# Fitting a minibinder to a cation efflux protein domain

How does a small protein grip a surface that mixes exposed backbone, greasy side chains and charges? Polar groups that give up water need new hydrogen-bond partners, while nonpolar groups need neighbours of matching shape. That is the problem posed by our target, a cation efflux protein cytoplasmic domain-containing protein.

Target sequence, possibly a single domain: MPQALNAYPEINGVYDMVMHNYGPDSYTGSVHIEVDDTISADQLDELLRQVSVDVYKKHDVILTDIGVYSTNTKDPAAVEARERVRRIVMSNKNVLQMHGFYINREKKTLRFDAVISFDEKDRPALFEKIREQIQEEFPDYELQIAMDTDFLEE

Starting binder, 67 residues: RRPTLDDMVDYMLKIMRKHNLGEARIQSGDDQFIAIPKSQGNLDPADFESDDYVAYVDGDYIIIRPR

Folding the sequences together gives this model.
């Protein structure tokens, strides 16, 4: 069975897919993929080309943009920080997943996306609660976090 | 069986063609759904239901989820 997006062991996850129709039978799209920070530029270049080809073959969609989330695997402190953040975020009801986590301990920046269920009555309020929880745990950090459904608000 | 991401992309493209939609989005993962901005027309969620999918309005979107 052909699988255009989940056939690659290098891809840890696929997120933020948006499709546009600019005319009859003219579909373009964008997507984010998550890979380990150990991937080389050569490996990533080949991976992105293969994904583009496979999505076109399978779905007749031209991917005009493939974003990349890098997962910290080389820095044990960053790996530990991810697990602390994940535990806090996932402790909240109606949070379905966290992805795109990246921490830069030198610049003191921290990034992730949270997927919040549409069953949540006040998604902005829950998101602000999560922001406060993470800021309390990482008081010196600039938080670059987003609710994954934010693309739906634009 | 539960639709795969590729199955949902196929369905999304099918409904975009059928209803002449300019934009649609997919959230992937354990909670998979398609989101259709309502601003694209006078859209009825019932038109996006099938044996495999339910649809409903949430805010400015029609949400399509696996049953």
């Amino acid at each position: 069975m052909p699988q255009a997006l989940n056939a690659y062991p290098e891809i840890n996850g696929v997120y933020d897919m948006v499709m546009h129709n600019y005319g009859p039978d003219s579909y373009t799209g964008s997507v984010h993929i998550e890979v380990d920070d150990t991937i080389s530029a050569d490996q990533l270049d080949e991976l992105l080309r293969q994904v583009s080809v496979d999505v076109y073959k399978k779905h007749d969609v031209i991917l005009t943009d493939i974003g990349v989330y890098s997962t910290n695997t080389k820095d044990p402190a960053a790996v530990e920080a991810r697990e602390r953040v994940r535990r806090i975020v996932m402790s909240n009801k109606n949070v379905l997943q966290m992805h795109g986590f990246y921490i830069n301990r030198e610049k003191k920046t921290l990034r992730f996306d949270a997927v919040i269920s549409f069953d949540e009555k006040d998604r902005p309020a829950l998101f602000e609660k999560i922001r406060e929880q993470i800021q309390e745990e990482f008081p010196d950090y600039e938080l670059q976090i987003a609710m994954d459904t934010d693309f739906l608000e634009e | 069986r539960r639709p795969t991401l590729d199955d949902m992309v196929d369905y999304m493209l099918k409904i975009m063609r059928k209803h002449n939609l300019g934009e649609a989005r997919i959230q992937s993962g354990d909670d998979q759904f398609i989101a259709i901005p309502k601003s694209q027309g006078n859209l009825d969620p019932a038109d996006f239901e099938s044996d495999d999918y339910v649809a409903y309005v949430d805010g400015d979107y029609i949400i399509i989820r696996p049953r």

All structures and outcomes here come from computed models and interface scores, not from experiments.

At the start, the binder's first strand pairs with the backbone of target M17, M19 and N21. Its first helix lies against target Y27 and H59, and its other strands reach target F118. Each trial mutates the best design so far, the current lead.

## Trial 1: R17I and R25E

What happens when two binder arginines change, through R17I and R25E? The score holds about level. Binder I17 gives up a salt bridge to target D25 and a hydrogen bond to target Y27, resting against that ring instead. Binder E25 still touches target V18 and F151 but brings its charge near target D16 and D148. Both look costly, so the contacts do not explain the tie. The starting design stays.

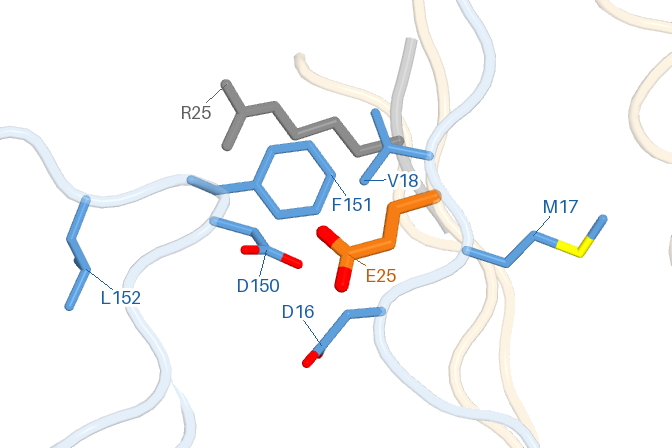
R25E, with the old side chain gray, the new one orange, and target residues including D16, V18 and F151 blue. Only one of the repeated predictions is pictured each time, with dashes for its possible hydrogen bonds; the description keeps to bonds found in a majority of the models.

## Trial 2: M12A

How does shortening a helix side chain with M12A affect the design? It is predicted to improve binding. Binder M12 lay against target M19, which alanine hardly reaches, but binder V9 and L13 now meet M19 instead. Removing bulk may let the helix settle around that methionine. M12A is carried forward.

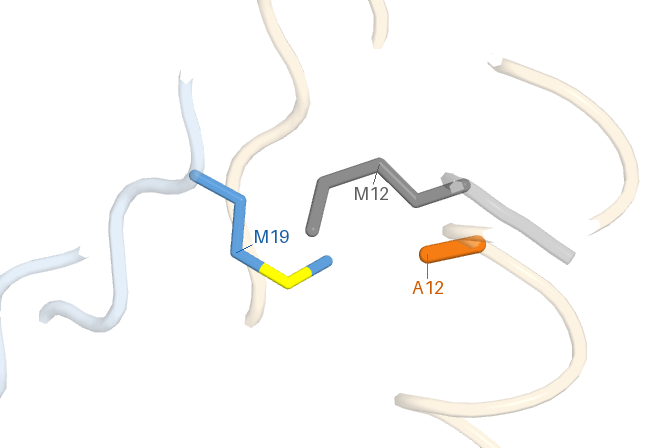
M12A beside target M19.

## Trial 3: E23D and I26L

What do the conservative strand mutations E23D and I26L do? They leave predicted binding essentially unchanged. Binder D23 trades packing against target V18 and H20 for a hydrogen bond to H20. Binder L26 loses isoleucine's packing against target M17 but preserves the backbone pairing. Neither is kept.

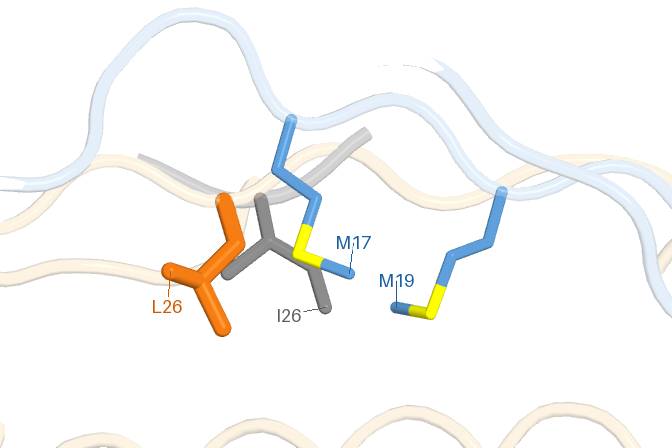
I26L with target M17 and M19.

## Trial 4: V9I

Does one extra carbon in the helix, from V9I, matter? By the score, hardly at all. Isoleucine touches target M17, M19 and H59 just as valine does, so the added carbon finds no new partner. The current lead keeps V9.

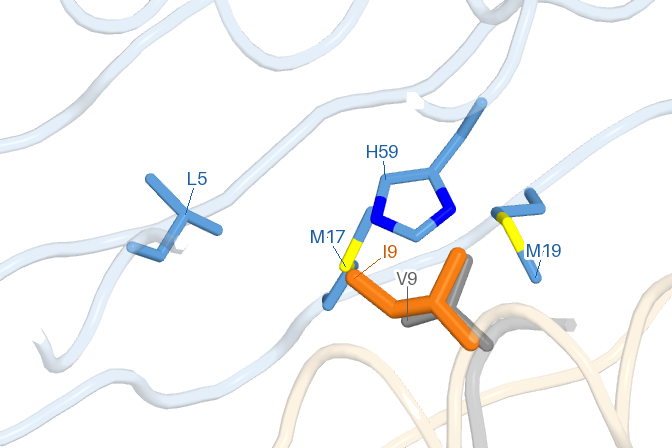
V9I among target L5, M17, M19 and H59.

## Trial 5: S28Q and Y61H

Where do S28Q in a loop and Y61H in the fourth strand leave the design? About even with the current lead. Binder Q28 retains the backbone pairing with target V14 but loses a hydrogen bond to target Q97. Binder H61 settles against target F118, which tyrosine only grazed. Gains and losses may cancel, and both mutations are dropped.

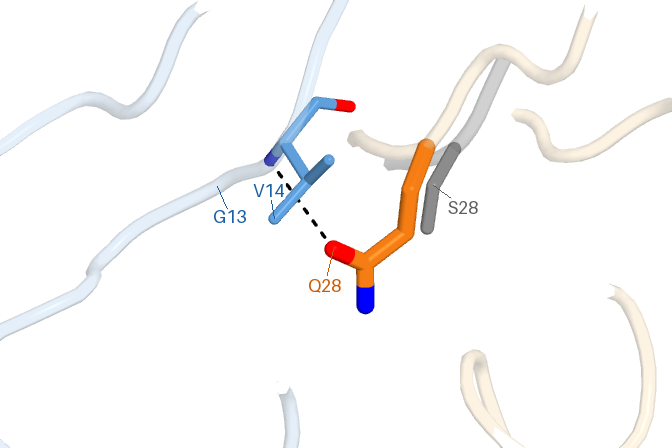
S28Q near target G13 and V14.

## Trial 6: R25A and A35L

What if bulk moves from the first strand to the second, with R25A and A35L? The pair scores above the current lead. Binder A35 had no stable partner, whereas leucine reaches target F151 and L152. Binder A25 keeps arginine's contact with target V18 and also meets those two residues. Covering this nonpolar patch plausibly helps, though the trial cannot divide the credit. Both mutations are kept.

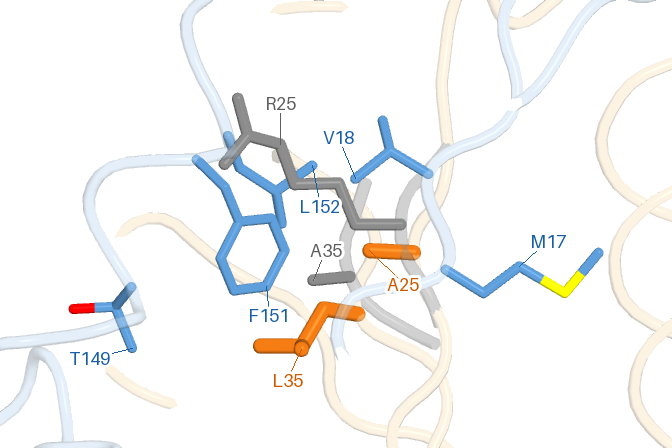
R25A and A35L with target V18, F151 and L152.

## Trial 7: L5F and E23L

How do L5F in the helix and E23L in the first strand fare? Together they are predicted to impair binding. Binder F5 keeps contact with target L5 and V14 and adds M17, but its backbone hydrogen bond to target N6 disappears. Binder L23 touches target H20, as glutamate did. Hydrogen bonds to the backbone of target V14 and F118 are also lost. The ring may be too bulky, but its effect is not isolated. The current lead stands.

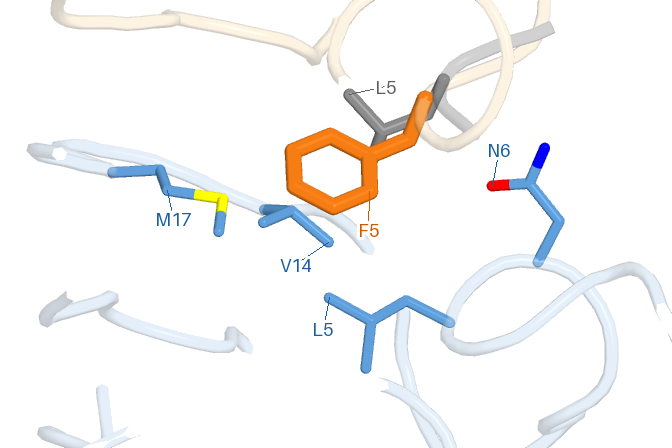
L5F among target L5, N6, V14 and M17.

## Trial 8: V9I and L35T

What follows when V9I is paired with L35T? The result is inferior by the score. The smaller, more polar binder T35 holds target F151 but lets go of L152, and binder I9 lacks valine's contact with target M19. Binder D6 and S28 lose hydrogen bonds too. Since V9I alone was neutral in an earlier lead, suspicion falls on L35T, without proof. Neither is retained.

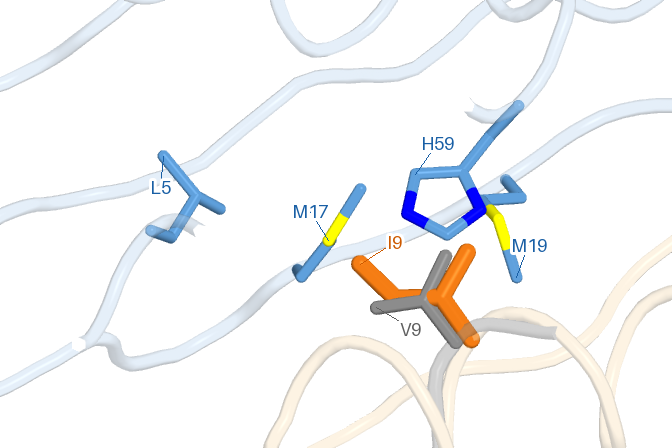
V9I with target L5, M17, M19 and H59.

## Trial 9: L5I

Does moving a side chain's branch point, with L5I, make a difference? Yes, it is predicted to boost binding. Binder I5 still lies against target L5 and V14, and packing against target N6 replaces a backbone hydrogen bond to it. Binder T4 also gains target N6, and binder L35 gains target F118. Branching close to the backbone may suit this end of the helix. L5I joins the current lead.

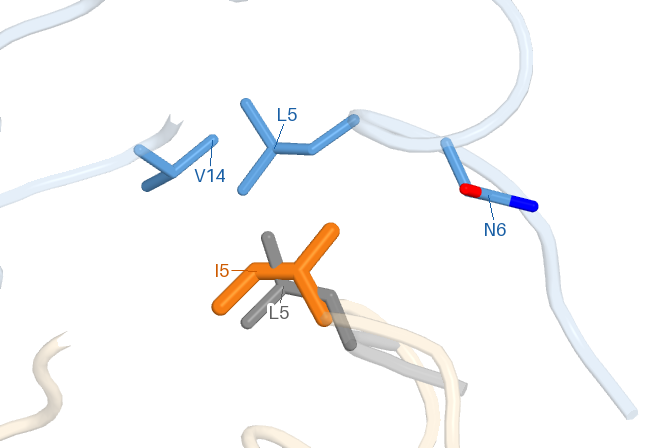
L5I beside target L5, N6 and V14.

## Trial 10: A25R

What does restoring the first strand's arginine, through A25R, do? The score scarcely moves. Binder R25 keeps target V18 and exchanges F151 for D150, while small contacts come and go elsewhere. This suggests that the gain in trial 6 owes more to binder L35 than to removing arginine. Alanine stays.

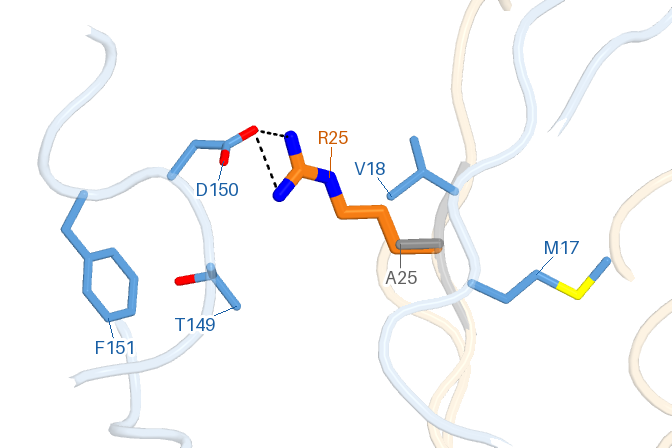
A25R near target V18, D150 and F151.

## Trial 11: A25R and E49D

And if A25R comes with the loop mutation E49D? The design ties with the current lead. Binder R25 touches target V18 but loses F151, and neither acid at binder position 49 has a lasting contact with the target. Both mutations are set aside.

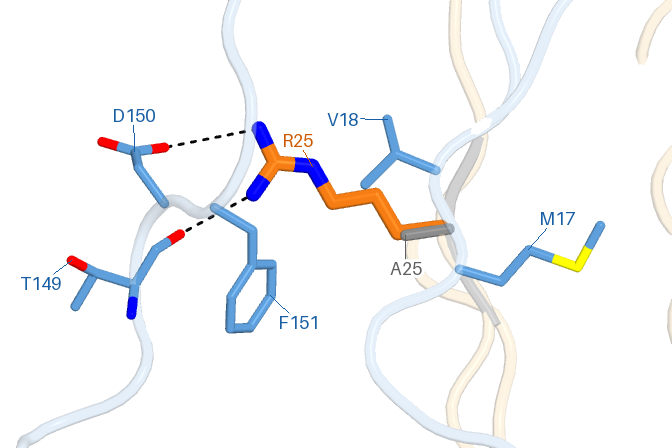
A25R with target M17, V18, T149, D150 and F151.

## Trial 12: F33L

What comes of exchanging one hydrophobic residue for another in the second strand, with F33L? It scores far below the current lead. Binder F33 rested on target L96, but leucine finds no consistent partner, and the binder shifts its position. Away in the helix, binder I5 loses target N6 and binder D6 loses target Q3 and A4. New contacts, including a salt bridge from D6 to target K58, do not compensate. The ring's reach seems to help seat the whole binder, and F33 stays.

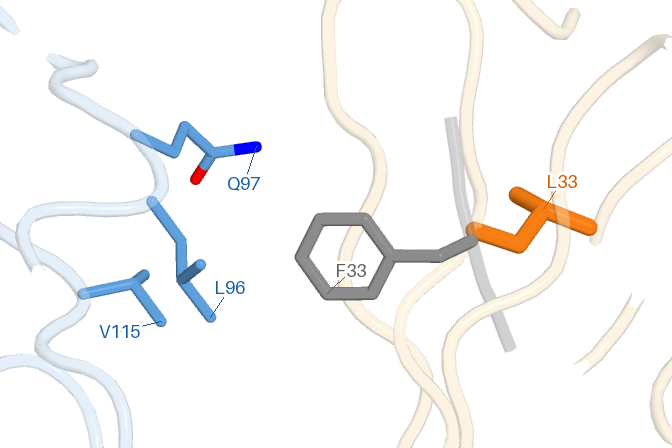
F33L beside target L96, Q97 and V115.

## Trial 13: I5V and D60N

How does the design respond to I5V in the helix and D60N in a loop? Predicted binding is much the same. Binder V5 keeps target L5 and V14 but loses N6, and binder position 60 only brushes target F118 either way. Valine branches as isoleucine does, so shape may matter more here than the N6 contact. The current lead is unchanged.

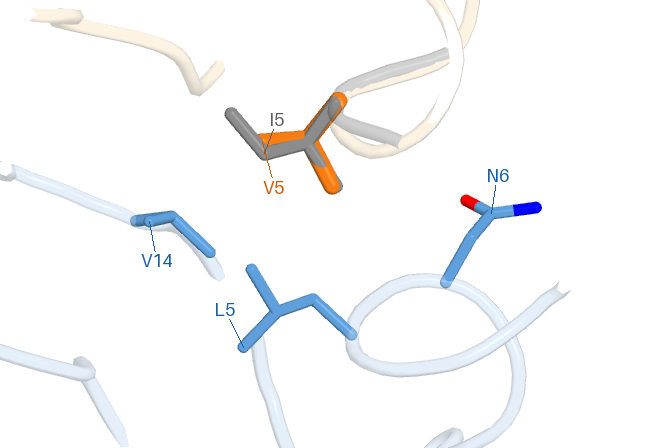
I5V with target L5, N6 and V14.

## Trial 14: D6L and V57T

What about D6L in the helix with V57T in the third strand? They are predicted to diminish binding sharply. Binder D6 made hydrogen bonds to target H59 and to the backbone of target A4, L5 and N6. Leucine's side chain can make none, and it merely skims target K58 and H59. Binder position 57 loses only a faint contact with target D119, so D6L is the likelier cause, although it is not tested alone. Both are discarded.

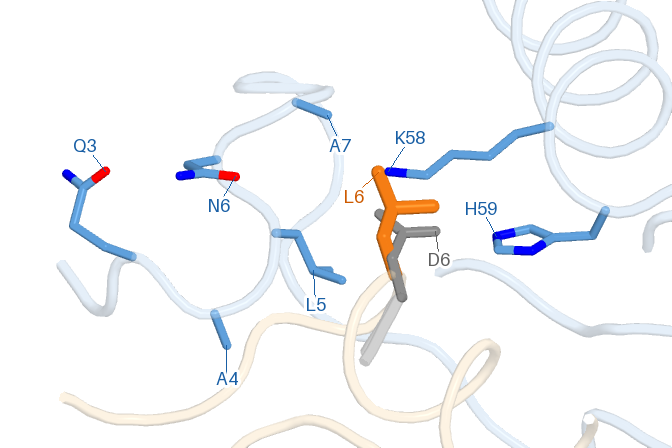
D6L among target Q3, A4, L5, N6, K58 and H59.

## Trial 15: A24I

Does enlarging a first-strand residue with A24I change anything? The score shows no real difference. Binder I24 keeps its backbone pairing with target M19 and adds packing against it, but binder S28 loses hydrogen bonds to target V14 and Q97. One may offset the other, and A24 remains.

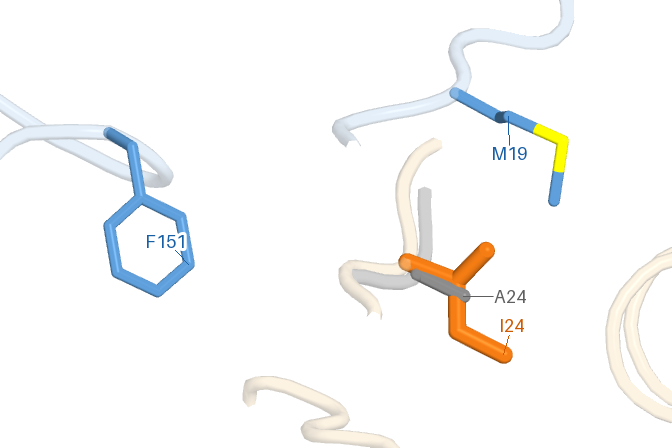
A24I near target M19 and F151.

## Trial 16: A25V

How does A25V, next along the strand, compare? It scores on a par with the current lead. Valine adds target L152 to alanine's contacts with target V18 and F151, to no evident benefit. This binder position appears tolerant, and A25 is retained.

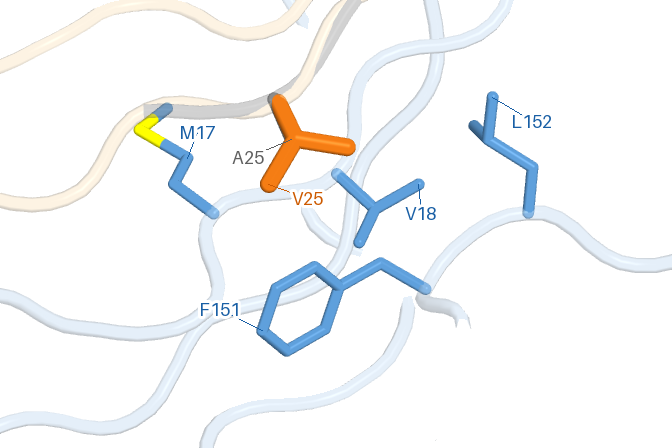
A25V with target M17, V18, F151 and L152.

## Trial 17: V9I and E23I

What results from combining V9I with E23I? The design is superior by the score. Binder E23 touched target H20 and sat near the like charge of target E153. Isoleucine removes that charge, keeps H20 and adds target V18 and L152. Binder I9 holds target M17 and H59 but loses M19. Given the earlier V9I trials, E23I is the likelier contributor, though the two may cooperate. Both are kept.

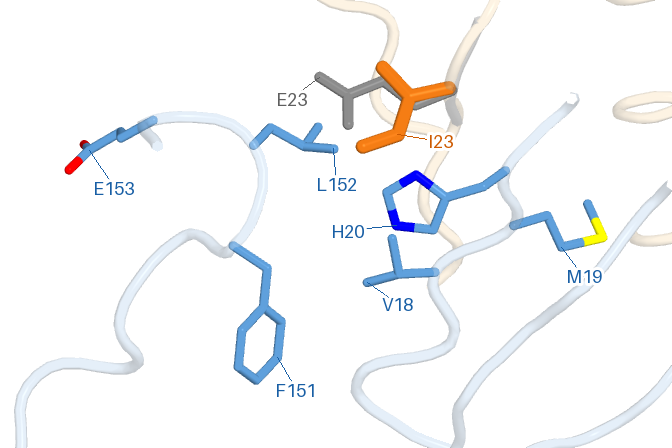
E23I among target V18, H20, L152 and E153.

## The resulting design

The design from trial 17 is the best overall. It carries L5I, V9I, M12A, E23I, R25A and A35L, scores far above the start, and has a confidently predicted interface.

Final sequence: RRPTIDDMIDYALKIMRKHNLGIAAIQSGDDQFILIPKSQGNLDPADFESDDYVAYVDGDYIIIRPR

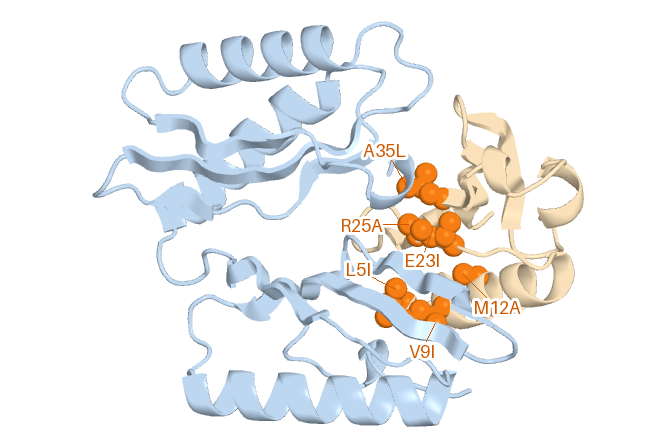
The final complex, with the target pale blue, the binder pale orange, and side chains that differ from the start as orange spheres.

## What does this target want from a binder?

The predictions favor a paired strand supported by both polar and nonpolar anchors. Binder positions 22, 24, 26 and 28 make backbone hydrogen bonds with target N21, M19, M17 and V14, respectively. The models favor aspartate at binder position 6, bonding to target H59 and the backbone near the target's N terminus, and phenylalanine at binder position 33, against target L96 and V115.

Around these anchors, the preferred binder side chains are nonpolar and suitably sized: isoleucine or perhaps valine at 5, alanine at 12 to leave room for target M19, and probably isoleucine at 23 and leucine at 35, facing the surface formed by target V18, F118 and L152. Binder position 25 accepts varied side chains, and 9 takes valine or isoleucine.

The predictions argue most strongly against replacing the ring at binder position 33 with leucine or, probably, making position 6 greasy. Paired mutations give weaker warnings against a bulky ring at 5 and a small polar residue at 35. Extra contact alone, as at binder positions 24 and 25, is not enough to improve predicted binding.